Editing a minibinder against the bacterial toxin HigB-2

Target sequence: MLTFIELHPFATVRDKYLNDDEFAALQLYLTEHPDKGDVIPHSGGCRKLRWAIEGRGKRGGVRVIYFLRLNPGQIVLVTMYAKNVQENIDPKLLRRLKEVFENG

Starting binder sequence: SEFERNLRLVLRDLLQFLSLGLKGRIHFLQFNTPGRIPYRIVEEVRKTLRERGAEGKIVELRYDPERRVIIISVR

A model of the two together, with the target as the first chain:
């Protein structure tokens, strides 16, 4: 069984960017390609996925920040933003968040 | 049984999330689960939350049969 976890920043903005069918397509993609996102340096292994929403053309792209927990099979969705937004997420904050999950 | 295995995994991930004090939305994919099992899982999760006094943290607990997903939202 695979689990998707929307952290609060992701859950807060998801409906702004993705409807339920588009989110399901993202989930399917990450299920089949969990390591497709680029590793963010110094983030403890967080990744950035460049995702093009089907049917929205070039203007519909989003960036998804996530990390994997291979044991127990979780994909943790941290946040997202439109591709034209220049958002610099501090890798140290991402590392600390991932450490909270791993150290419980 | 498939019910018992699936319920154990859902409770493991949910209870871990709650123990960390996190807020968000959790999706448990049920693509190969027989049709009534996800509804039973939801009811047993609700019972467990009541027993632990954690009901007040949950704002959404349901099964979506169209997308075959159990959704749990934590405030």
């Amino acid at each position: 069984m695979l689990t998707f976890i929307e952290l609060h920043p992701f859950a807060t903005v998801r409906d702004k960017y993705l409807n339920d069918d588009e989110f399901a397509a993202l989930q399917l993609y990450l299920t089949e390609h969990p390591d497709k996102g680029d590793v963010i340096p110094h983030s403890g292994g967080c990744r950035k996925l460049r995702w093009a929403i089907e049917g929205r053309g070039k203007r519909g792209g989003v960036r998804v920040i996530y990390f994997l927990r291979l044991n127990p099979g979780q994909i943790v969705l941290v946040t997202m933003y439109a591709k034209n937004v220049q958002e610099n997420i501090d890798p140290k904050l991402l590392r600390r968040l991932k450490e909270v999950f791993e150290n419980g | 049984s498939e019910f018992e295995r699936n319920l154990r995994l859902v409770l493991r991930d949910l209870l871990q999330f709650l123990s960390l004090g996190l807020k968000g939305r959790i999706h448990f994919l049920q693509f190969n689960t027989p049709g009534r099992i996800p509804y039973r899982i939801v009811e047993e999760v609700r019972k467990t939350l009541r027993e632990r006094g954690a009901e007040g943290k949950i704002v959404e607990l349901r099964y979506d049969p169209e997308r075959r997903v159990i959704i749990i939202s934590v405030r």

All structures and binding outcomes described here are computed predictions, not measurements.

1. What happens when binder leucine 22, in a loop, is changed to alanine? Result: The candidate is predicted to bind much more weakly than the starting design, which remains the baseline. Both side chains touch target Phe101, but alanine offers only a methyl group, so it probably buries much less of that aromatic ring.

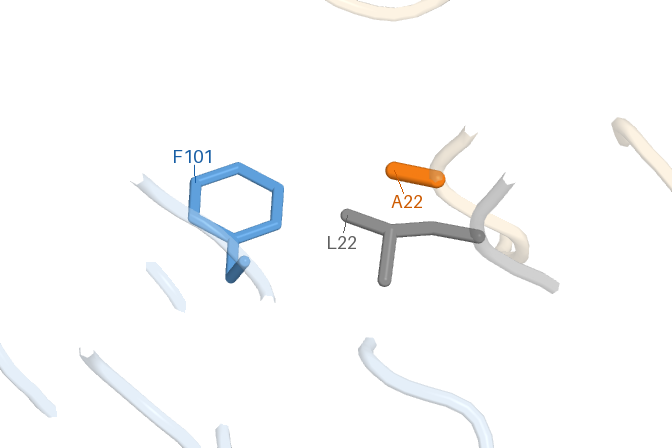
Leucine 22 to alanine beside target Phe101, with the old side chain in gray, the new one in orange and the target in blue. In every panel, a dashed line is a polar contact in that particular model; the discussion ignores those that don't recur across predictions.

2. What does the edit of arginine 67 to glutamate do in another binder loop? Result: It comes out far behind in the prediction and is dropped. Arg67 rests against target Asp20 and forms a salt bridge with target Asp21. Glutamate loses both contacts and puts a negative charge near Asp21, likely turning attraction into repulsion.

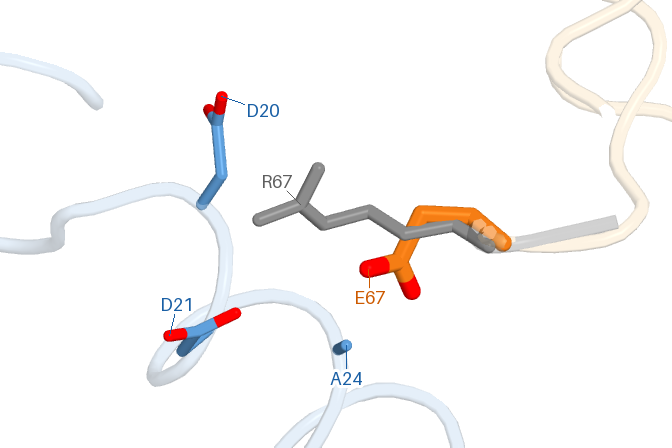
Arginine 67 to glutamate, with target Asp20, Asp21 and Ala24.

3. How does the binder fare with arginine 25 to leucine and phenylalanine 28 to tyrosine in its first strand, plus arginine 67 to asparagine? Result: The candidate is far inferior by the score, and the baseline stands. It cannot be placed reliably on the target. In the baseline, the two arginines form salt bridges with target Glu6 and Asp21, and Phe28 lies against target Met1 and Thr3. Losing both charges is a plausible cause, though no edit can be singled out.

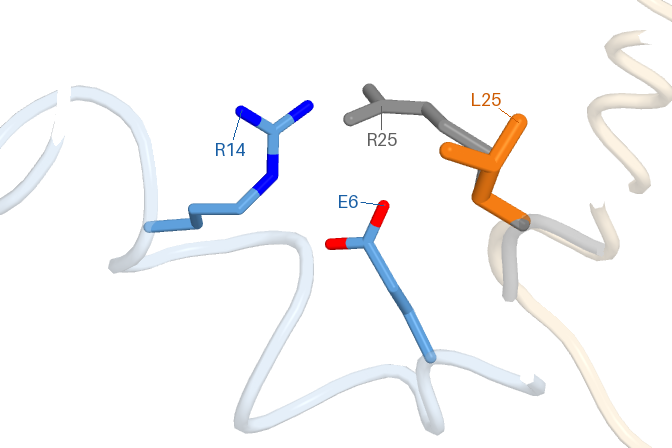
Arginine 25 to leucine, overlaid on the baseline's pose, with target Glu6 and Arg14.

4. What follows from changing histidine 27 to phenylalanine in the same binder strand? Result: Predicted binding is much weaker, and the edit is discarded. His27 pairs its backbone with target Phe4, touches target Phe4, Glu6 and Phe23, and hydrogen-bonds to Glu6. Phenylalanine's ring cannot donate that bond, which may explain the loss, but the candidate has no trustworthy pose to inspect.

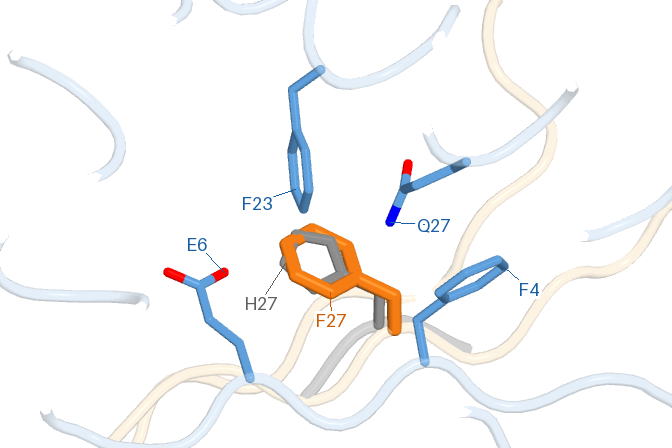
Histidine 27 to phenylalanine, with target Phe4, Glu6, Phe23 and Gln27.

5. What is the effect of asparagine 6 to leucine in the binder's first helix? Result: The prediction is about level, so the baseline keeps asparagine. Asn6 only grazes target Met1, whereas leucine settles against it. Meanwhile binder Phe17 loses contact with target Phe101, so the gain and loss may offset each other.

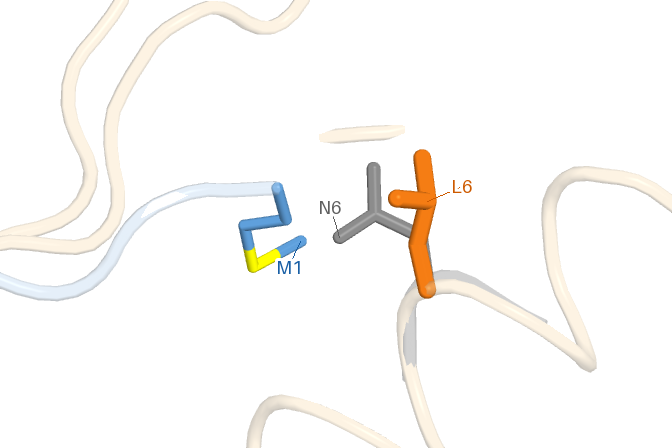
Asparagine 6 to leucine, with target Met1.

6. What if the binder combines leucine 22 to phenylalanine, arginine 25 to lysine and arginine 67 to alanine? Result: This candidate falls far behind in the prediction, and none of its edits is kept. Its position on the target is uncertain. Phenylalanine could in principle still cover target Phe101, and lysine could pair with target Glu6, but alanine cannot form the salt bridge to target Asp21. That makes Ala67 a suspect without clearing the others.

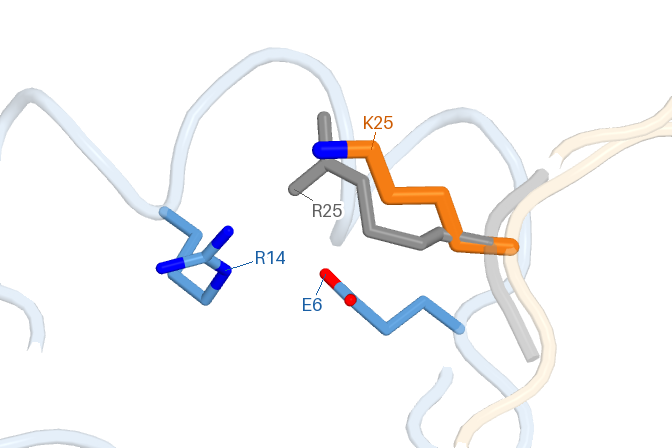
Arginine 25 to lysine, with target Glu6 and Arg14.

7. How does phenylalanine 17 to tyrosine, in the binder's first helix, compare? Result: It is far inferior by the score, so Phe17 stays. That ring sits against target Ile5 and Phe101, both nonpolar. An added hydroxyl may be costly to bury or hard to fit there, though no dependable pose is available to check this.

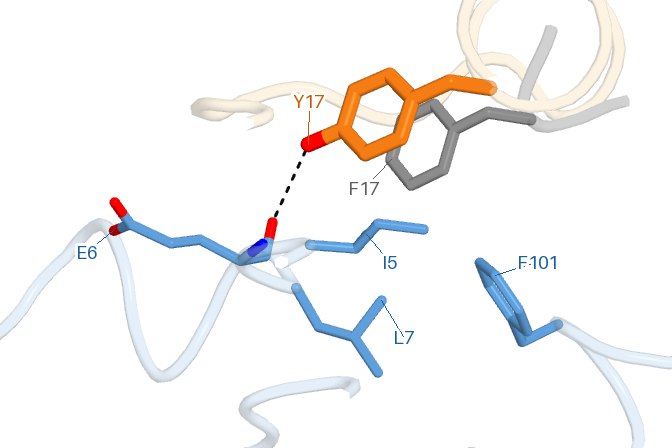
Phenylalanine 17 to tyrosine, with target Ile5, Glu6, Leu7 and Phe101.

8. What happens with glycine 21 to proline, in the loop after that helix? Result: The candidate is predicted to bind more tightly and becomes the baseline. Gly21 has no lasting target contact, while proline rests on target Val100. Binder Phe17 gains contact with target Leu7, and binder Ile26 with target Ile5. However, binder His27 stops packing against target Phe4, and binder Leu29 loses its backbone hydrogen bond to target Leu2. Proline may help both by adding nonpolar surface and by stiffening the loop.

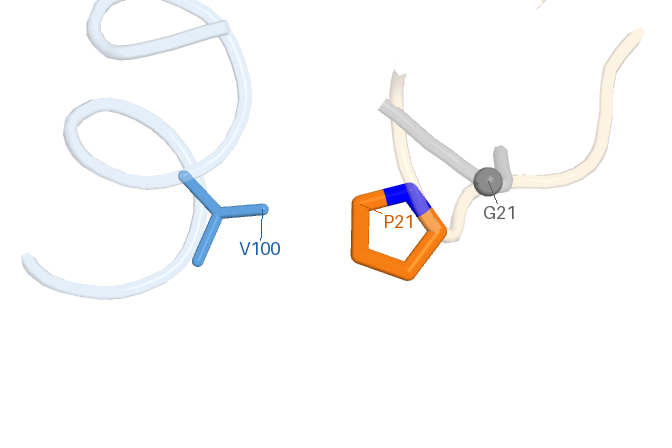
Glycine 21 to proline, with target Val100.

9. What comes of glutamate 4 to arginine and leucine 9 to proline in the binder's first helix, with lysine 23 to isoleucine in the following loop? Result: The candidate comes out ahead in the prediction, and all three edits join Pro21 in the baseline. Lys23 touches target His8 and pairs with its backbone; Ile23 retains a backbone hydrogen bond to His8 and nestles against target Ile5 and Phe101. Binder position 4 has no steady contact either way, and Pro9 only brushes target Met1, which Leu9 lay against. Elsewhere, binder Phe17 gains target Thr3 and Gln74, and binder Pro21 gains target Gly104, while binder Arg12, Asp13 and Gln16 lose contacts with target Pro72, Thr3 and Arg69, respectively. Isoleucine's nonpolar fit is a plausible explanation, but its share cannot be separated.

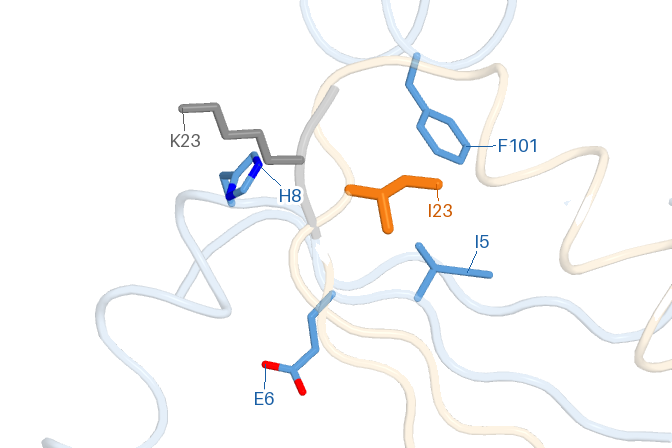
Lysine 23 to isoleucine, with target Ile5, Glu6, His8 and Phe101.

10. How do the binder loop edits leucine 20 to asparagine, leucine 22 to alanine and glycine 35 to alanine fare together? Result: Much weaker binding is predicted, and the baseline is unchanged. Leu20 leans on target Phe101, whereas Asn20 hydrogen-bonds to its backbone and touches target Gly104. Ala22 keeps target His8 and Phe101, but both it and binder Pro21 lose target Val100. Binder position 35 makes no steady contact before or after. Thinner nonpolar packing probably outweighs the new contacts.

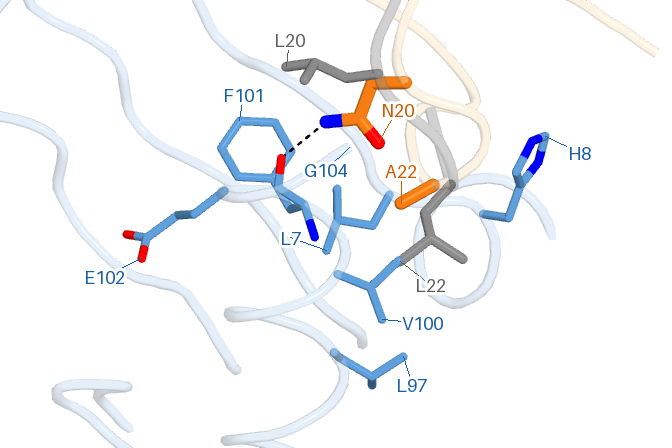
Leucine 22 to alanine and leucine 20 to asparagine, with target residues including His8, Val100, Phe101 and Gly104.

11. What about aspartate 13 to glutamine in the binder's first helix, with glycine 24 to tyrosine and leucine 29 to serine in its first strand? Result: By the score the candidate is far inferior, and it is set aside. No reliable complex emerges. In the baseline, Asp13 lightly touches target Met1 and Gln74, Gly24 pairs with the backbone of target Glu6, and Leu29 pairs with target Leu2 while covering it and target Phe4. Tyrosine might crowd the paired strands, and serine would give up nonpolar contact.

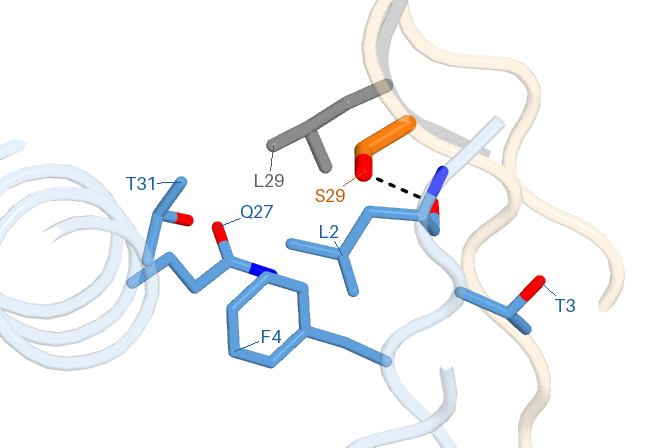
Leucine 29 to serine, with target Leu2, Thr3, Phe4, Gln27 and Thr31.

12. What does leucine 22 to alanine do alone on the present baseline? Result: It comes out behind in the prediction, so the binder keeps Leu22. The backbone hydrogen bond to target His8 survives, but packing against target Val100 and Phe101 disappears, and binder Arg67 loses target Asp20. A new salt bridge from binder Arg25 to target Asp15 and a contact from binder Leu29 to target Gln27 apparently fail to compensate. As in the first candidate, side-chain size seems to matter.

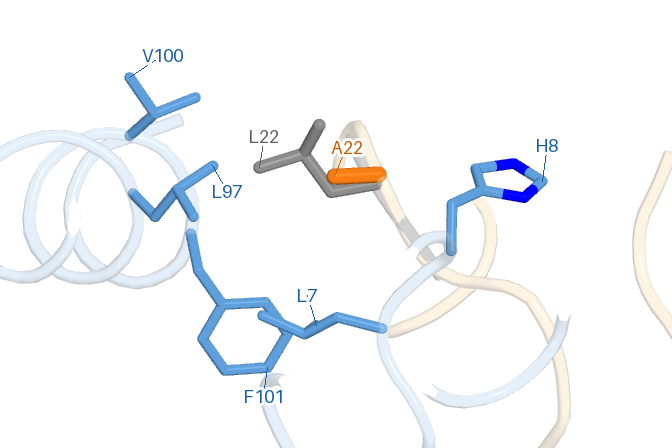
Leucine 22 to alanine, with target Leu7, His8, Leu97, Val100 and Phe101.

13. What if binder histidine 27 to leucine is joined by the loop edits glutamine 30 to methionine and arginine 67 to lysine? Result: The candidate is predicted to bind far more weakly and is not adopted. Its pose is too uncertain to give contacts. Leucine cannot reproduce the side-chain hydrogen bond from His27 to target Glu6, echoing the fourth candidate. Gln30 only skims target Met1, and lysine preserves the charge facing target Asp21, so Leu27 is the likeliest cause, though unproven.

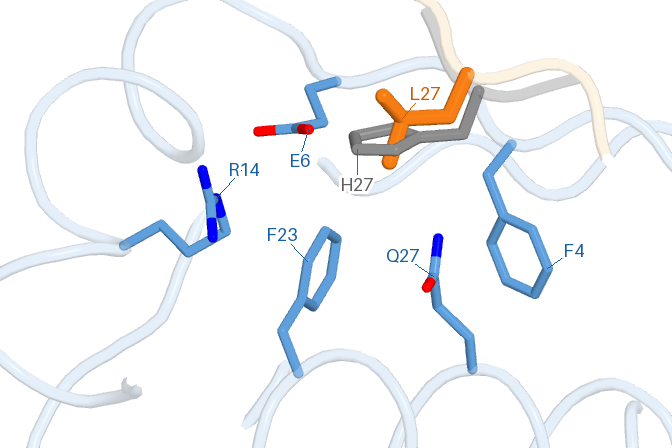
Histidine 27 to leucine, with target Phe4, Glu6, Arg14, Phe23 and Gln27.

14. How does the binder respond to valine 10 to isoleucine and arginine 12 to isoleucine in its first helix, plus isoleucine 23 to glutamate? Result: It lands far behind in the prediction, leaving the baseline in place. The candidate has no convincing placement. In the baseline, Val10 touches target Met1, Arg12 has no steady partner, and Ile23 covers target Ile5 and Phe101. A charge on that nonpolar patch is probably costly, though the helix edits may contribute.

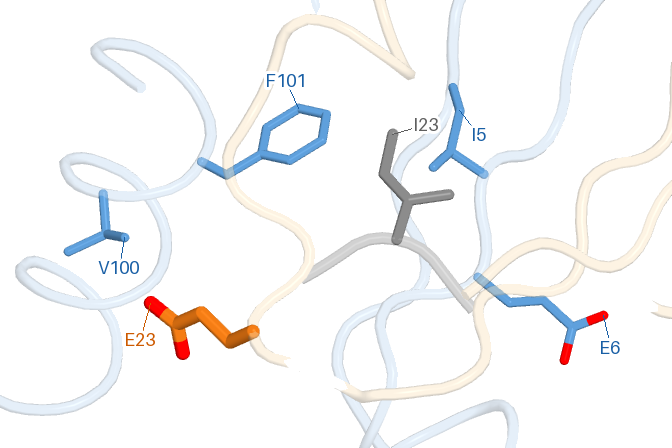
Isoleucine 23 to glutamate, overlaid on the baseline's pose, with target Ile5, Glu6, Val100 and Phe101.

15. What is the combined effect of binder proline 9 to glutamate, phenylalanine 17 to leucine and leucine 22 to phenylalanine? Result: The candidate roughly ties by the score, and the baseline holds. Glu9, like proline, only grazes target Met1. Leu17 keeps target Ile5 but loses target Thr3 and Gln74. Phe22 retains leucine's contacts and also reaches target Leu7 and Leu97, so broader packing there may balance the smaller Leu17. Evidently position 22 can hold a ring in this setting.

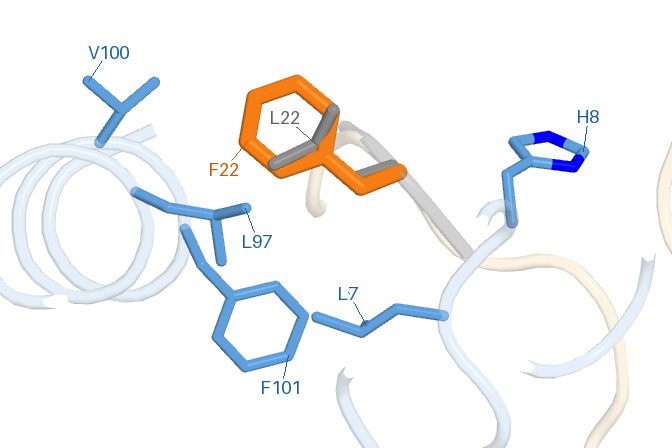
Leucine 22 to phenylalanine, with target Leu7, His8, Leu97, Val100 and Phe101.

16. What follows from leucine 22 to methionine, glutamate 55 to alanine and arginine 67 to lysine, all in binder loops? Result: Predicted binding is about unchanged, and the edits are not carried forward. Met22 keeps the backbone bond to target His8 and trades target Val100 and Phe101 for target Leu97. Binder position 55 has no steady contact either way. Lys67 preserves the salt bridge to target Asp21 and the contacts with target Asp20 and Ala24, suggesting that either positive side chain can serve.

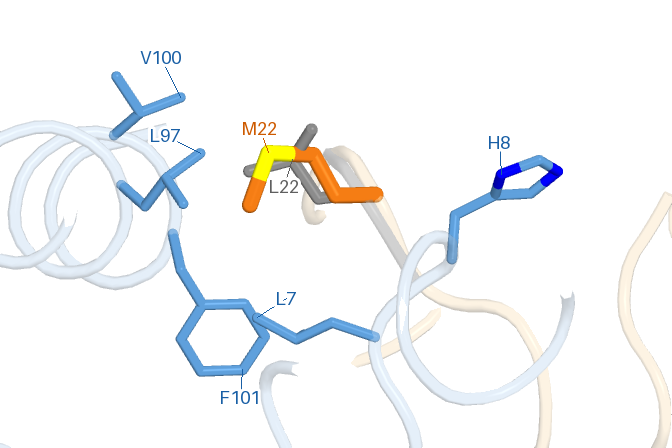
Leucine 22 to methionine, with target Leu7, His8, Leu97, Val100 and Phe101.

The best design overall is the ninth candidate, which is predicted to bind more tightly than the start. It carries glutamate 4 to arginine, leucine 9 to proline, glycine 21 to proline and lysine 23 to isoleucine, and its interface is modelled with confidence.

Final binder sequence: SEFRRNLRPVLRDLLQFLSLPLIGRIHFLQFNTPGRIPYRIVEEVRKTLRERGAEGKIVELRYDPERRVIIISVR

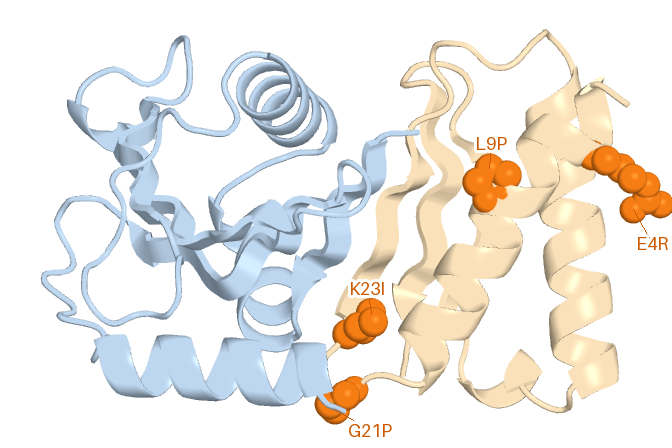
The final complex, with the target in pale blue, the binder in pale orange and side chains that differ from the start as orange spheres.

Against HigB-2, the predictions favor a binder strand whose backbone, at positions 24, 25, 27 and 29, pairs with target Glu6, Phe4 and Leu2. Binder His27 adds a hydrogen bond to target Glu6, and both candidates with a nonpolar replacement fall far behind. Binder Gly24, Arg25, Phe28 and Leu29 also look worth keeping, although they are changed only alongside other edits.

The predictions also favor a nonpolar loop at binder positions 20 to 23, covering target Ile5, Val100 and Phe101. That means proline at 21 and a large hydrophobic side chain at 22, with less direct support for leucine at 20 and isoleucine at 23. Binder position 17 suits a nonpolar side chain against target Ile5, and binder position 67 suits a positive charge facing target Asp21. The clearest things to avoid in the binder are tyrosine at 17, alanine at 22, phenylalanine at 27 and glutamate at 67, each of which weakens predicted binding on its own.